# A nanobody against an Asp23/Gls24 family protein

The target was an Asp23/Gls24 family envelope stress response protein from Coriobacteriia, possibly a single domain of it. The binding site lay mostly on helices, with some adjoining loop residues.

Target sequence: MSESEMTEGMILGPGVVETIISMAASEVEGVASVGSFAASGLRNMIAAKPTTQGIAIQPGEGDNMAVDIHIEAYSGFPLPQLAAKLRTAIADAVALQVGRNVTAVDVYIDGIQFAS

Starting nanobody: QVQLVESGGGVVQPGRSLRLSCAASGSTSSILIMGWYRQAPGKQRELVASILIAIGLINYADSVKGRFTISRDNSKNTMYLQMNSLKPEDTAVYYCYAYPKITASSPPGGSNVYWGQGTQVTVSS

A model of the two together, with the target as the first chain:
């Protein structure tokens, strides 16, 4: 198989599903950053395109998959609700964009950024 | 509060083409994903084509790849599905959909997908 994953008979390039997840997660209000951009507050190492660092996809049976995602959150957002919204956003984006079923999303909040 | 209206469906012979349109109105600047699903009689809805708006990432179901093309006209808030080389297996109700960005006011665990009313495409001789 020449690609990193399959969905509904589709063959996608490496990192495409992770990019979809990263974009969907970054658009949830309260998420400051996704992946390695979140790790230290330094935001200068990857310039041009969305990173897939901090996202792991675990294949399941058929079209099922599970997701691990690392983020930094802004202060002032209730973390349990933020995590629930992230799970929904990721599951919906994967289903709607690539037709796969996300059975679990494990959210790791690696840090808090303080907004002014 | 996005409203979606499909048009362009009809009855055509195999091998012919149709172009579906989906006009979006309302809070369209908040849309993250748009696309098309279809539902044939007695079957579940299936993804046909989608666009991740921010980066223009397009995905197609294997059954339509190479025959269908999704596109958008941002100036008209309209999405299109060009359907070439139509087959009887493409007969279905075609629905456009829009998925908005998740905000602090969005309900946890709930889906916010907006759907159009559907347009019938029938491919028969």
């Amino acid at each position: 198989m020449s690609e990193s994953e399959m969905t509904e008979g589709m063959i996608l390039g490496p990192g495409v599903v992770e990019t979809i997840i990263s974009m969907a997660a970054s658009e949830v209000e309260g998420v400051a950053s996704v992946g390695s951009f979140a790790a230290s507050g330094l935001r200068n190492m990857i310039a041009a395109k969305p990173t897939t660092q901090g996202i792991a996809i675990q294949p399941g049976e058929g079209d099922n998959m599970a997701v691990d995602i690392h983020i930094e959150a802004y202060s002032g957002f209730p973390l349990p609700q933020l995590a629930a919204k992230l799970r929904t956003a990721i599951a919906d984006a994967v289903a709607l964009q690539v037709g796969r079923n996300v059975t679990a999303v494990d959210v790791y909040i690696d840090g808090i950024q303080f907004a002014s | 509060q996005v409203q979606l209206v499909e048009s362009g469906g009809g009855v055509v012979q195999p091998g012919r083409s149709l172009r579906l349109s989906c006009a979006a109105s309302g809070s369209t600047s908040s849309i993250l994903i748009m696309g098309w699903y279809r539902q044939a009689p007695g079957k579940q809805r299936e993804l046909v084509a989608s666009i991740l708006i921010a980066i223009g990432l397009i995905n197609y179901a294997d059954s339509v790849k190479g025959r269908f093309t999704i596109s958008r006209d941002n100036s008209k808030n309209t999405m299109y599905l060009q359907m070439n080389s139509l087959k009887p297996e493409d007969t279905a109700v075609y629905y456009c959909y829009a998925y908005p960005k998740i905000t602090a006011s969005s309900p946890p665990g709930g889906s916010n997908v907006y759907w159009g009313q559907g347009t019938q495409v029938t491919v028969s001789s």

Residues are numbered sequentially along each chain, not by an antibody scheme. Every structure and binding outcome here was computed, not measured. Each mutant was built from and compared with the baseline, the best design up to that point. All mutations were in the binder.

## The CDR3 loop

The first mutant combined A104D and P108E. Ala104 had hydrogen-bonded through its backbone to target Glu29 and Lys85, while Pro108 grazed target Ala84 and Lys85. Predicted binding was lower, and the pair was discarded. No reliable pose emerged, though an aspartate beside target Glu29 might have been repelled.

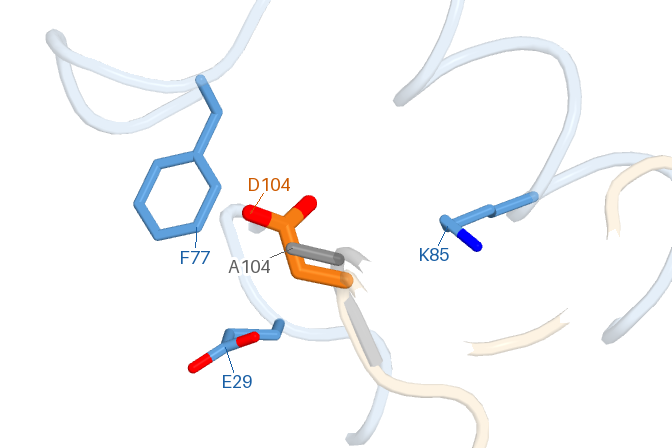
A104D near target Glu29, Phe77 and Lys85, with the old side chain gray, the new one orange and target residues blue. Each close-up shows one of several predicted models, with close polar atoms joined by dashes; some don't hold up in repeat predictions, and the text doesn't count them.

Next came I102Y and G109P. Ile102 had packed against target Val28 and Lys85 and shared a backbone hydrogen bond with Glu29; the backbone of Gly109 bonded to target Thr88. Modelled recognition was poorer, so neither was kept. The binder could not be placed confidently, and either tyrosine's bulk or proline's rigidity could have disturbed the loop.

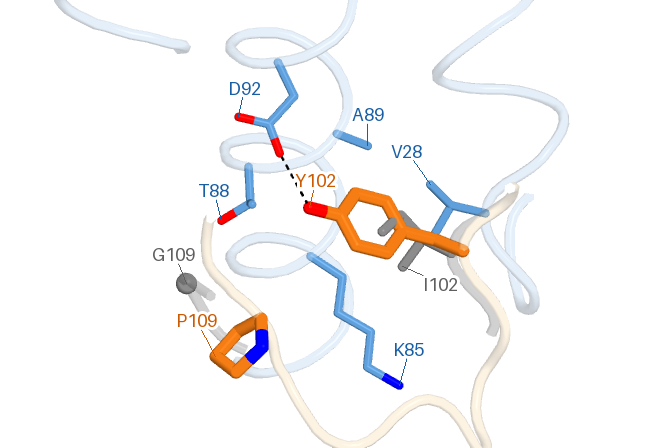
I102Y and G109P with target Val28, Lys85, Thr88, Ala89 and Asp92.

## Around target Leu96 and Gln97

N59Y was paired with S105D. Asn59 had touched target Met10 and hydrogen-bonded to the backbone of Gln97, while Ser105 brushed target Lys85. The calculations indicated a gain in affinity, and this mutant became the baseline. Tyr59 packed against target Gln97 and Val98, whereas Asp105 remained peripheral. The ring's broader surface may have helped, but so might a negative charge near the lysine.

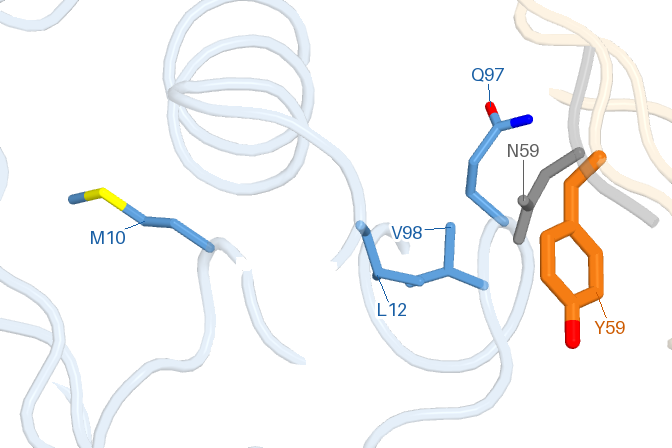
N59Y with target Met10, Leu12, Gln97 and Val98.

S50I and P108S followed. Ser50 had hydrogen-bonded to both the backbone and side chain of target Gln97, and Pro108 lightly touched target Lys85. Modelling placed the mutant far below the baseline, and it was dropped. No dependable pose was found. Isoleucine cannot replace serine's hydrogen bonds, although losing the proline may also have mattered.

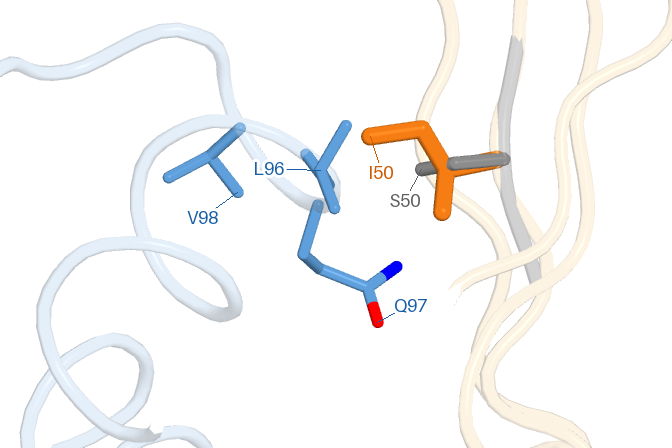
S50I laid onto the earlier design's pose, with target Leu96, Gln97 and Val98.

Y59I and Y97I replaced the binder tyrosine resting on target Gln97 and Val98 and the one that packed on target Leu96 and bonded to its backbone. The mutant was the weaker predicted binder and was set aside. Ile59 touched target Met10, Leu12 and Gln97, while Ile97 kept the packing without the hydrogen bond. Binder Tyr37 gained a bond to the target Leu96 backbone, but binder Leu52 lost its bond to target Gln97. The smaller side chains probably fitted this stretch less well.

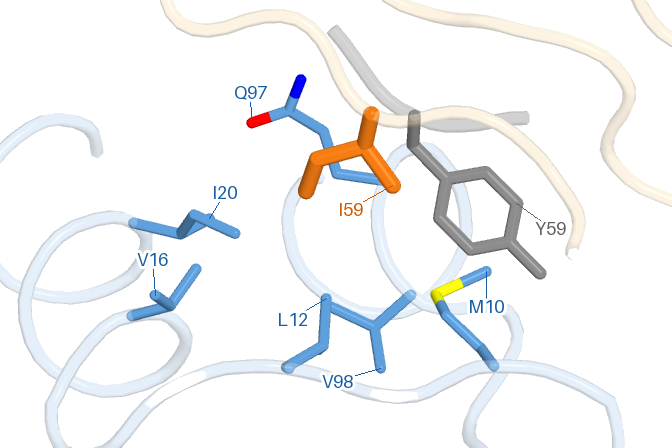
Y59I with target Met10, Leu12, Val16, Ile20, Gln97 and Val98.

## The helical face and its edges

Y99H altered a tyrosine that packed against target Asp92 and Leu96 and hydrogen-bonded to Asp92. The predicted grip loosened greatly, and the tyrosine was retained. The mutant had no convincing pose. Histidine is shorter and more polar, and probably could not reproduce both the packing and the bond.

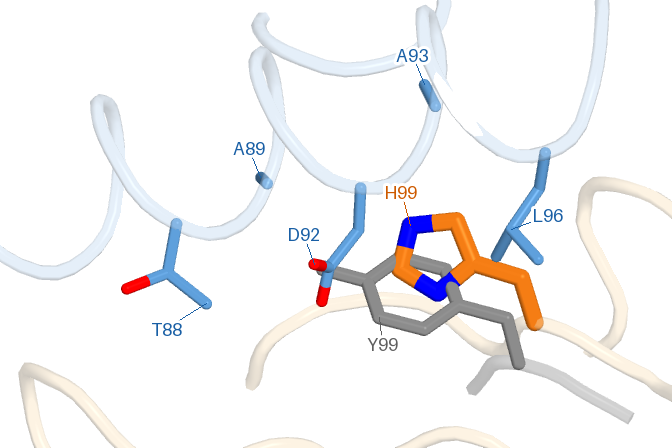
Y99H with target Thr88, Ala89, Asp92, Ala93 and Leu96.

L32K came with T103S. Leu32 had rested on target Ala24, and the backbone of Thr103 bonded to target Lys85. Computed binding was much lower, and both were rejected. The pose was uncertain, but a charge on a nonpolar contact was a plausible cause, even with target Glu27 nearby.

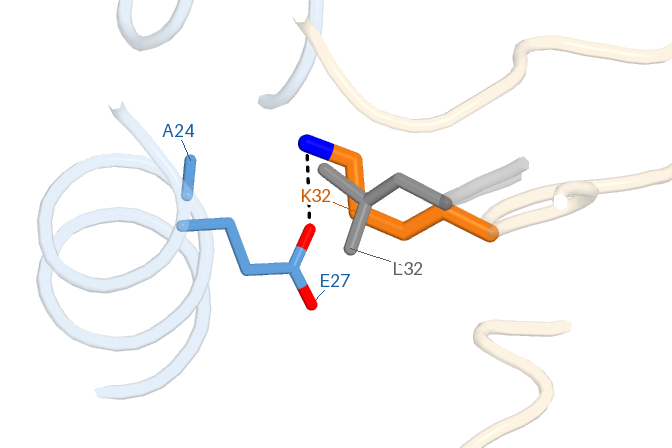
L32K with target Ala24 and Glu27.

L52W and A104L enlarged two side chains. Leu52 had packed on target Met23 and bonded through its backbone to Gln97; the Ala104 backbone held target Glu29 and Lys85. Predicted recognition was poorer, and the baseline stood. Trp52 reached target Met23, Ala24, Ala93 and Gln97, and Leu104 met target Phe77. However, the backbone bonds at both positions disappeared, and binder Ile102 lost its hold on target Val28 and Glu29. The added packing apparently did not repay those losses.

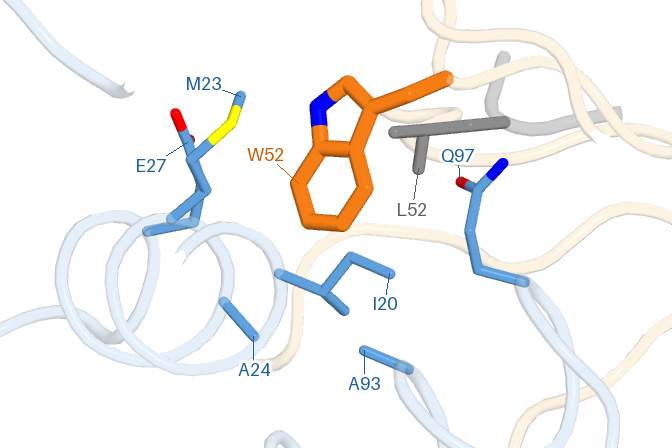
L52W with target Ile20, Met23, Ala24, Glu27, Ala93 and Gln97.

I102L changed an isoleucine that touched target Val28, Lys85 and Ala89 and shared a backbone bond with Glu29. The prediction was a gain in affinity, and the mutation was carried forward. Leu102 kept that bond and the packing on target Lys85 and Ala89. With no new contact to explain the gain, moving the side-chain branch away from the backbone may simply have eased the fit.

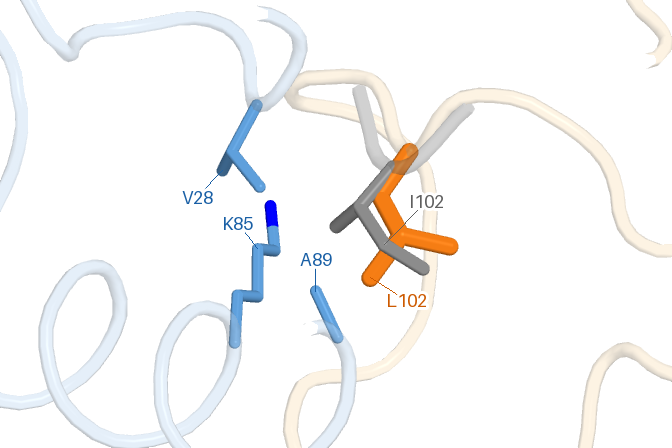
I102L with target Val28, Lys85 and Ala89.

## The rim of the interface

A54G and I55V trimmed two residues beside target Met23, which Ala54 grazed and Ile55 packed against. The mutant fell below the baseline in predicted binding and was discarded. Its contacts were essentially unchanged and offered no explanation, although glycine might have made CDR2 too flexible.

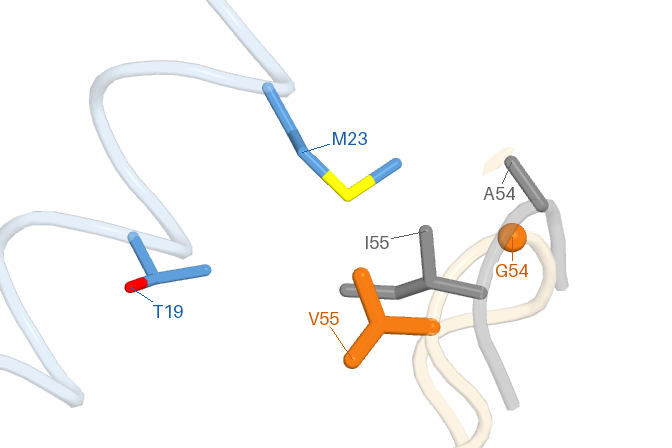
A54G and I55V with target Thr19 and Met23.

I55V was then paired with V113T, at a position that only brushed target Leu96. This mutant was the stronger predicted binder and became the baseline. Val55 still packed on target Met23, and Thr113 stayed marginal, so the contacts did not account for the gain. The opposite outcomes of the two I55V mutants suggested that the accompanying mutation mattered.

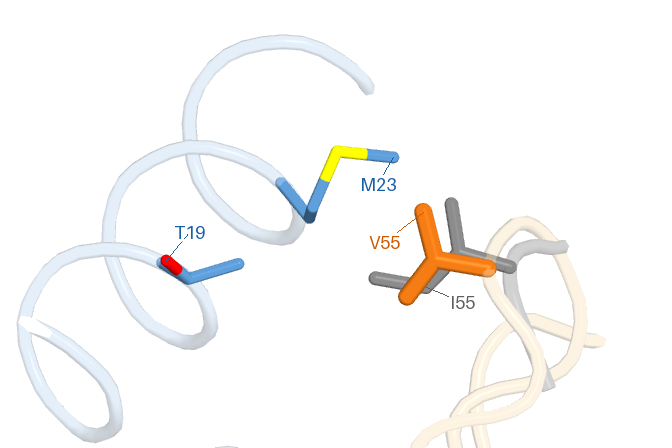
I55V with target Thr19 and Met23.

G109A and S111G came next. Gly109 by then only skimmed target Thr88, and Ser111 had no consistent target contact. The modelled grip tightened, and both mutations were kept. Neither added a contact, so any benefit may have come through the shape of CDR3.

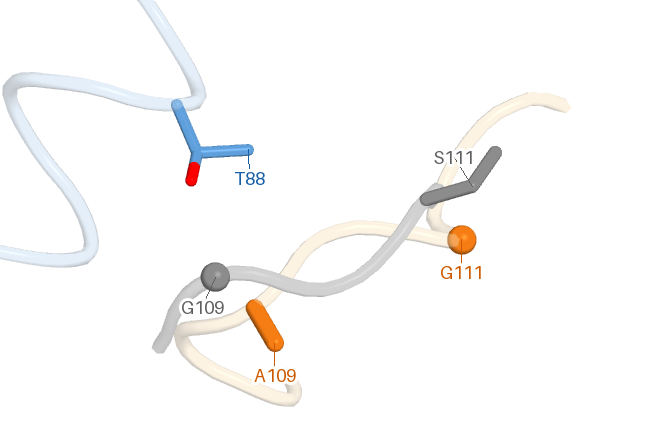
G109A and S111G with target Thr88.

## Facing target Met23 and Asp92

L32R was combined with Y99F. Leu32 had touched target Ala24, while Tyr99 packed on target Ala89, Asp92 and Leu96 and hydrogen-bonded to Asp92. Predicted binding was far lower, and the pair was dropped. No trustworthy pose resulted. Either a charge against the alanine or the loss of the tyrosine hydroxyl could have been responsible.

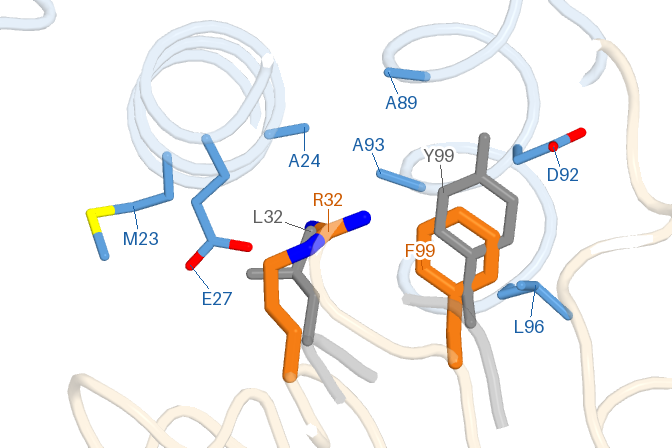
L32R and Y99F with target Met23, Ala24, Glu27, Ala89, Asp92, Ala93 and Leu96.

L52E replaced a leucine that packed on target Ile20 and Met23 and bonded through its backbone to Gln97. Computed recognition was much poorer, so the leucine stayed. The mutant found no reliable pose, probably because burying a carboxylate against nonpolar side chains is costly.

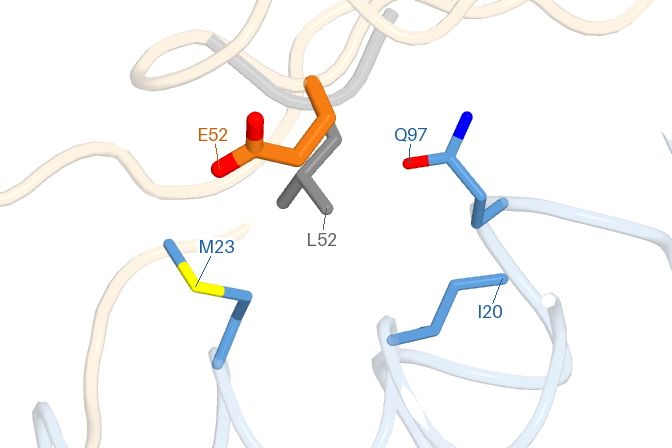
L52E laid onto the earlier design's pose, with target Ile20, Met23 and Gln97.

A54F enlarged the alanine that grazed target Met23. The calculations pointed to a large loss in affinity, and the mutation was rejected. Phe54 did pack on target Met23, but binder Tyr99 lost contact with target Ala89. The ring may have shifted the binder, though these small changes hardly explained so large a loss.

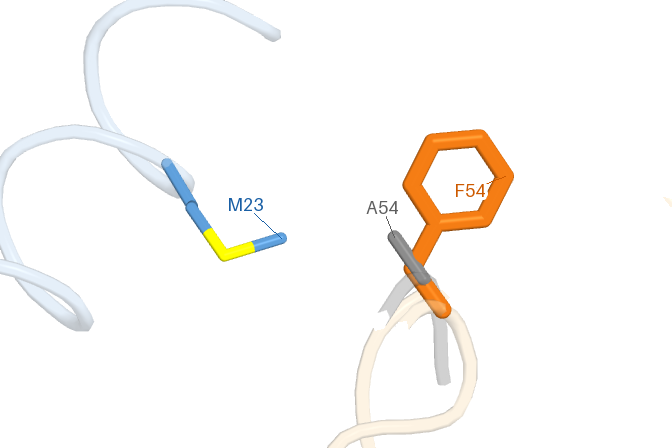
A54F with target Met23.

Y99I was paired with P108Q. Tyr99 had spanned target Ala89, Asp92 and Leu96; Pro108 now packed on target Lys85 and bonded through its backbone to Thr88. Modelling placed the mutant far below the baseline, and it was not kept. Its pose was unresolved. Isoleucine offered neither ring nor hydroxyl, and glutamine may have relaxed the loop.

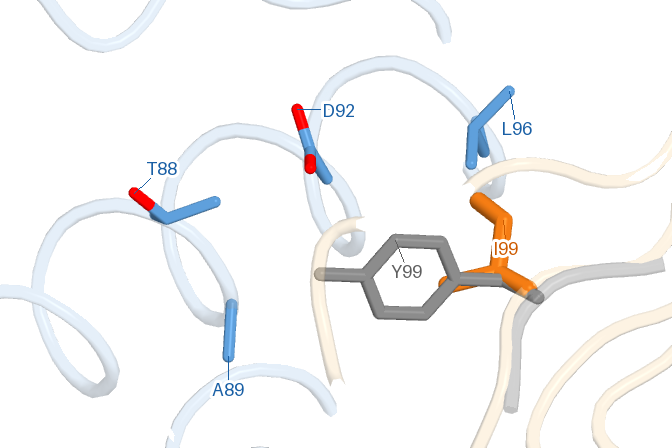
Y99I laid onto the earlier design's pose, with target Thr88, Ala89, Asp92 and Leu96.

## The resulting design

The best design carried I55V, N59Y, I102L, S105D, G109A, S111G and V113T. It had a confidently modelled interface and was predicted to bind far better than the starting nanobody.

Final sequence: QVQLVESGGGVVQPGRSLRLSCAASGSTSSILIMGWYRQAPGKQRELVASILIAVGLIYYADSVKGRFTISRDNSKNTMYLQMNSLKPEDTAVYYCYAYPKLTADSPPAGGNTYWGQGTQVTVSS

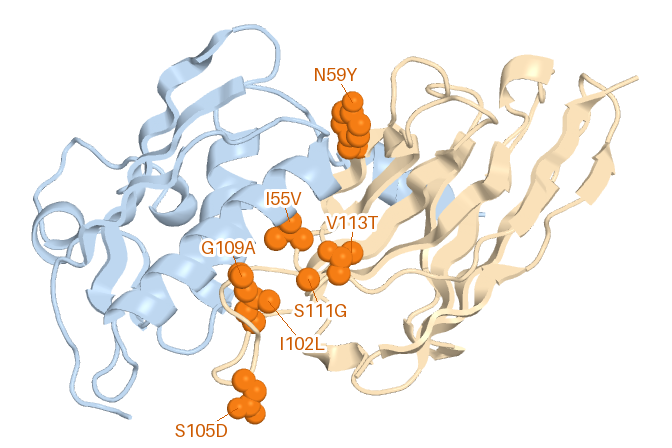
The final complex, with the target pale blue, the binder pale orange and side chains that differ from the start as orange spheres.

## What the target wants from a binder

The predictions favored hydrogen bonds surrounded by nonpolar packing at target Leu96, Gln97 and Val98. On the binder, this meant a small polar Ser50, tyrosines at 37, 59 and 97, and Leu47. Binder Leu32, Leu52 and Leu57 covered the nonpolar patch that included target Ile20, Met23 and Ala24.

In CDR3, the models favored Tyr99 against target Asp92, and every mutant lacking it fared far worse. Binder Lys101 formed a salt bridge with target Glu27, although it was never varied. Leucine was preferred at 102, and the backbones of binder residues 102–104, 106 and 108 held target Glu29, Lys85 and Thr88.

The predictions argued most clearly against a negative charge at binder position 52, a bulky ring at 54 and histidine at 99. Evidence from paired mutations also cautioned against positive charge at 32, isoleucine at 50, larger residues at 104 and replacing Pro108. Modest changes that preserved the central hydrogen bonds tended to be favored over extra bulk that disturbed them.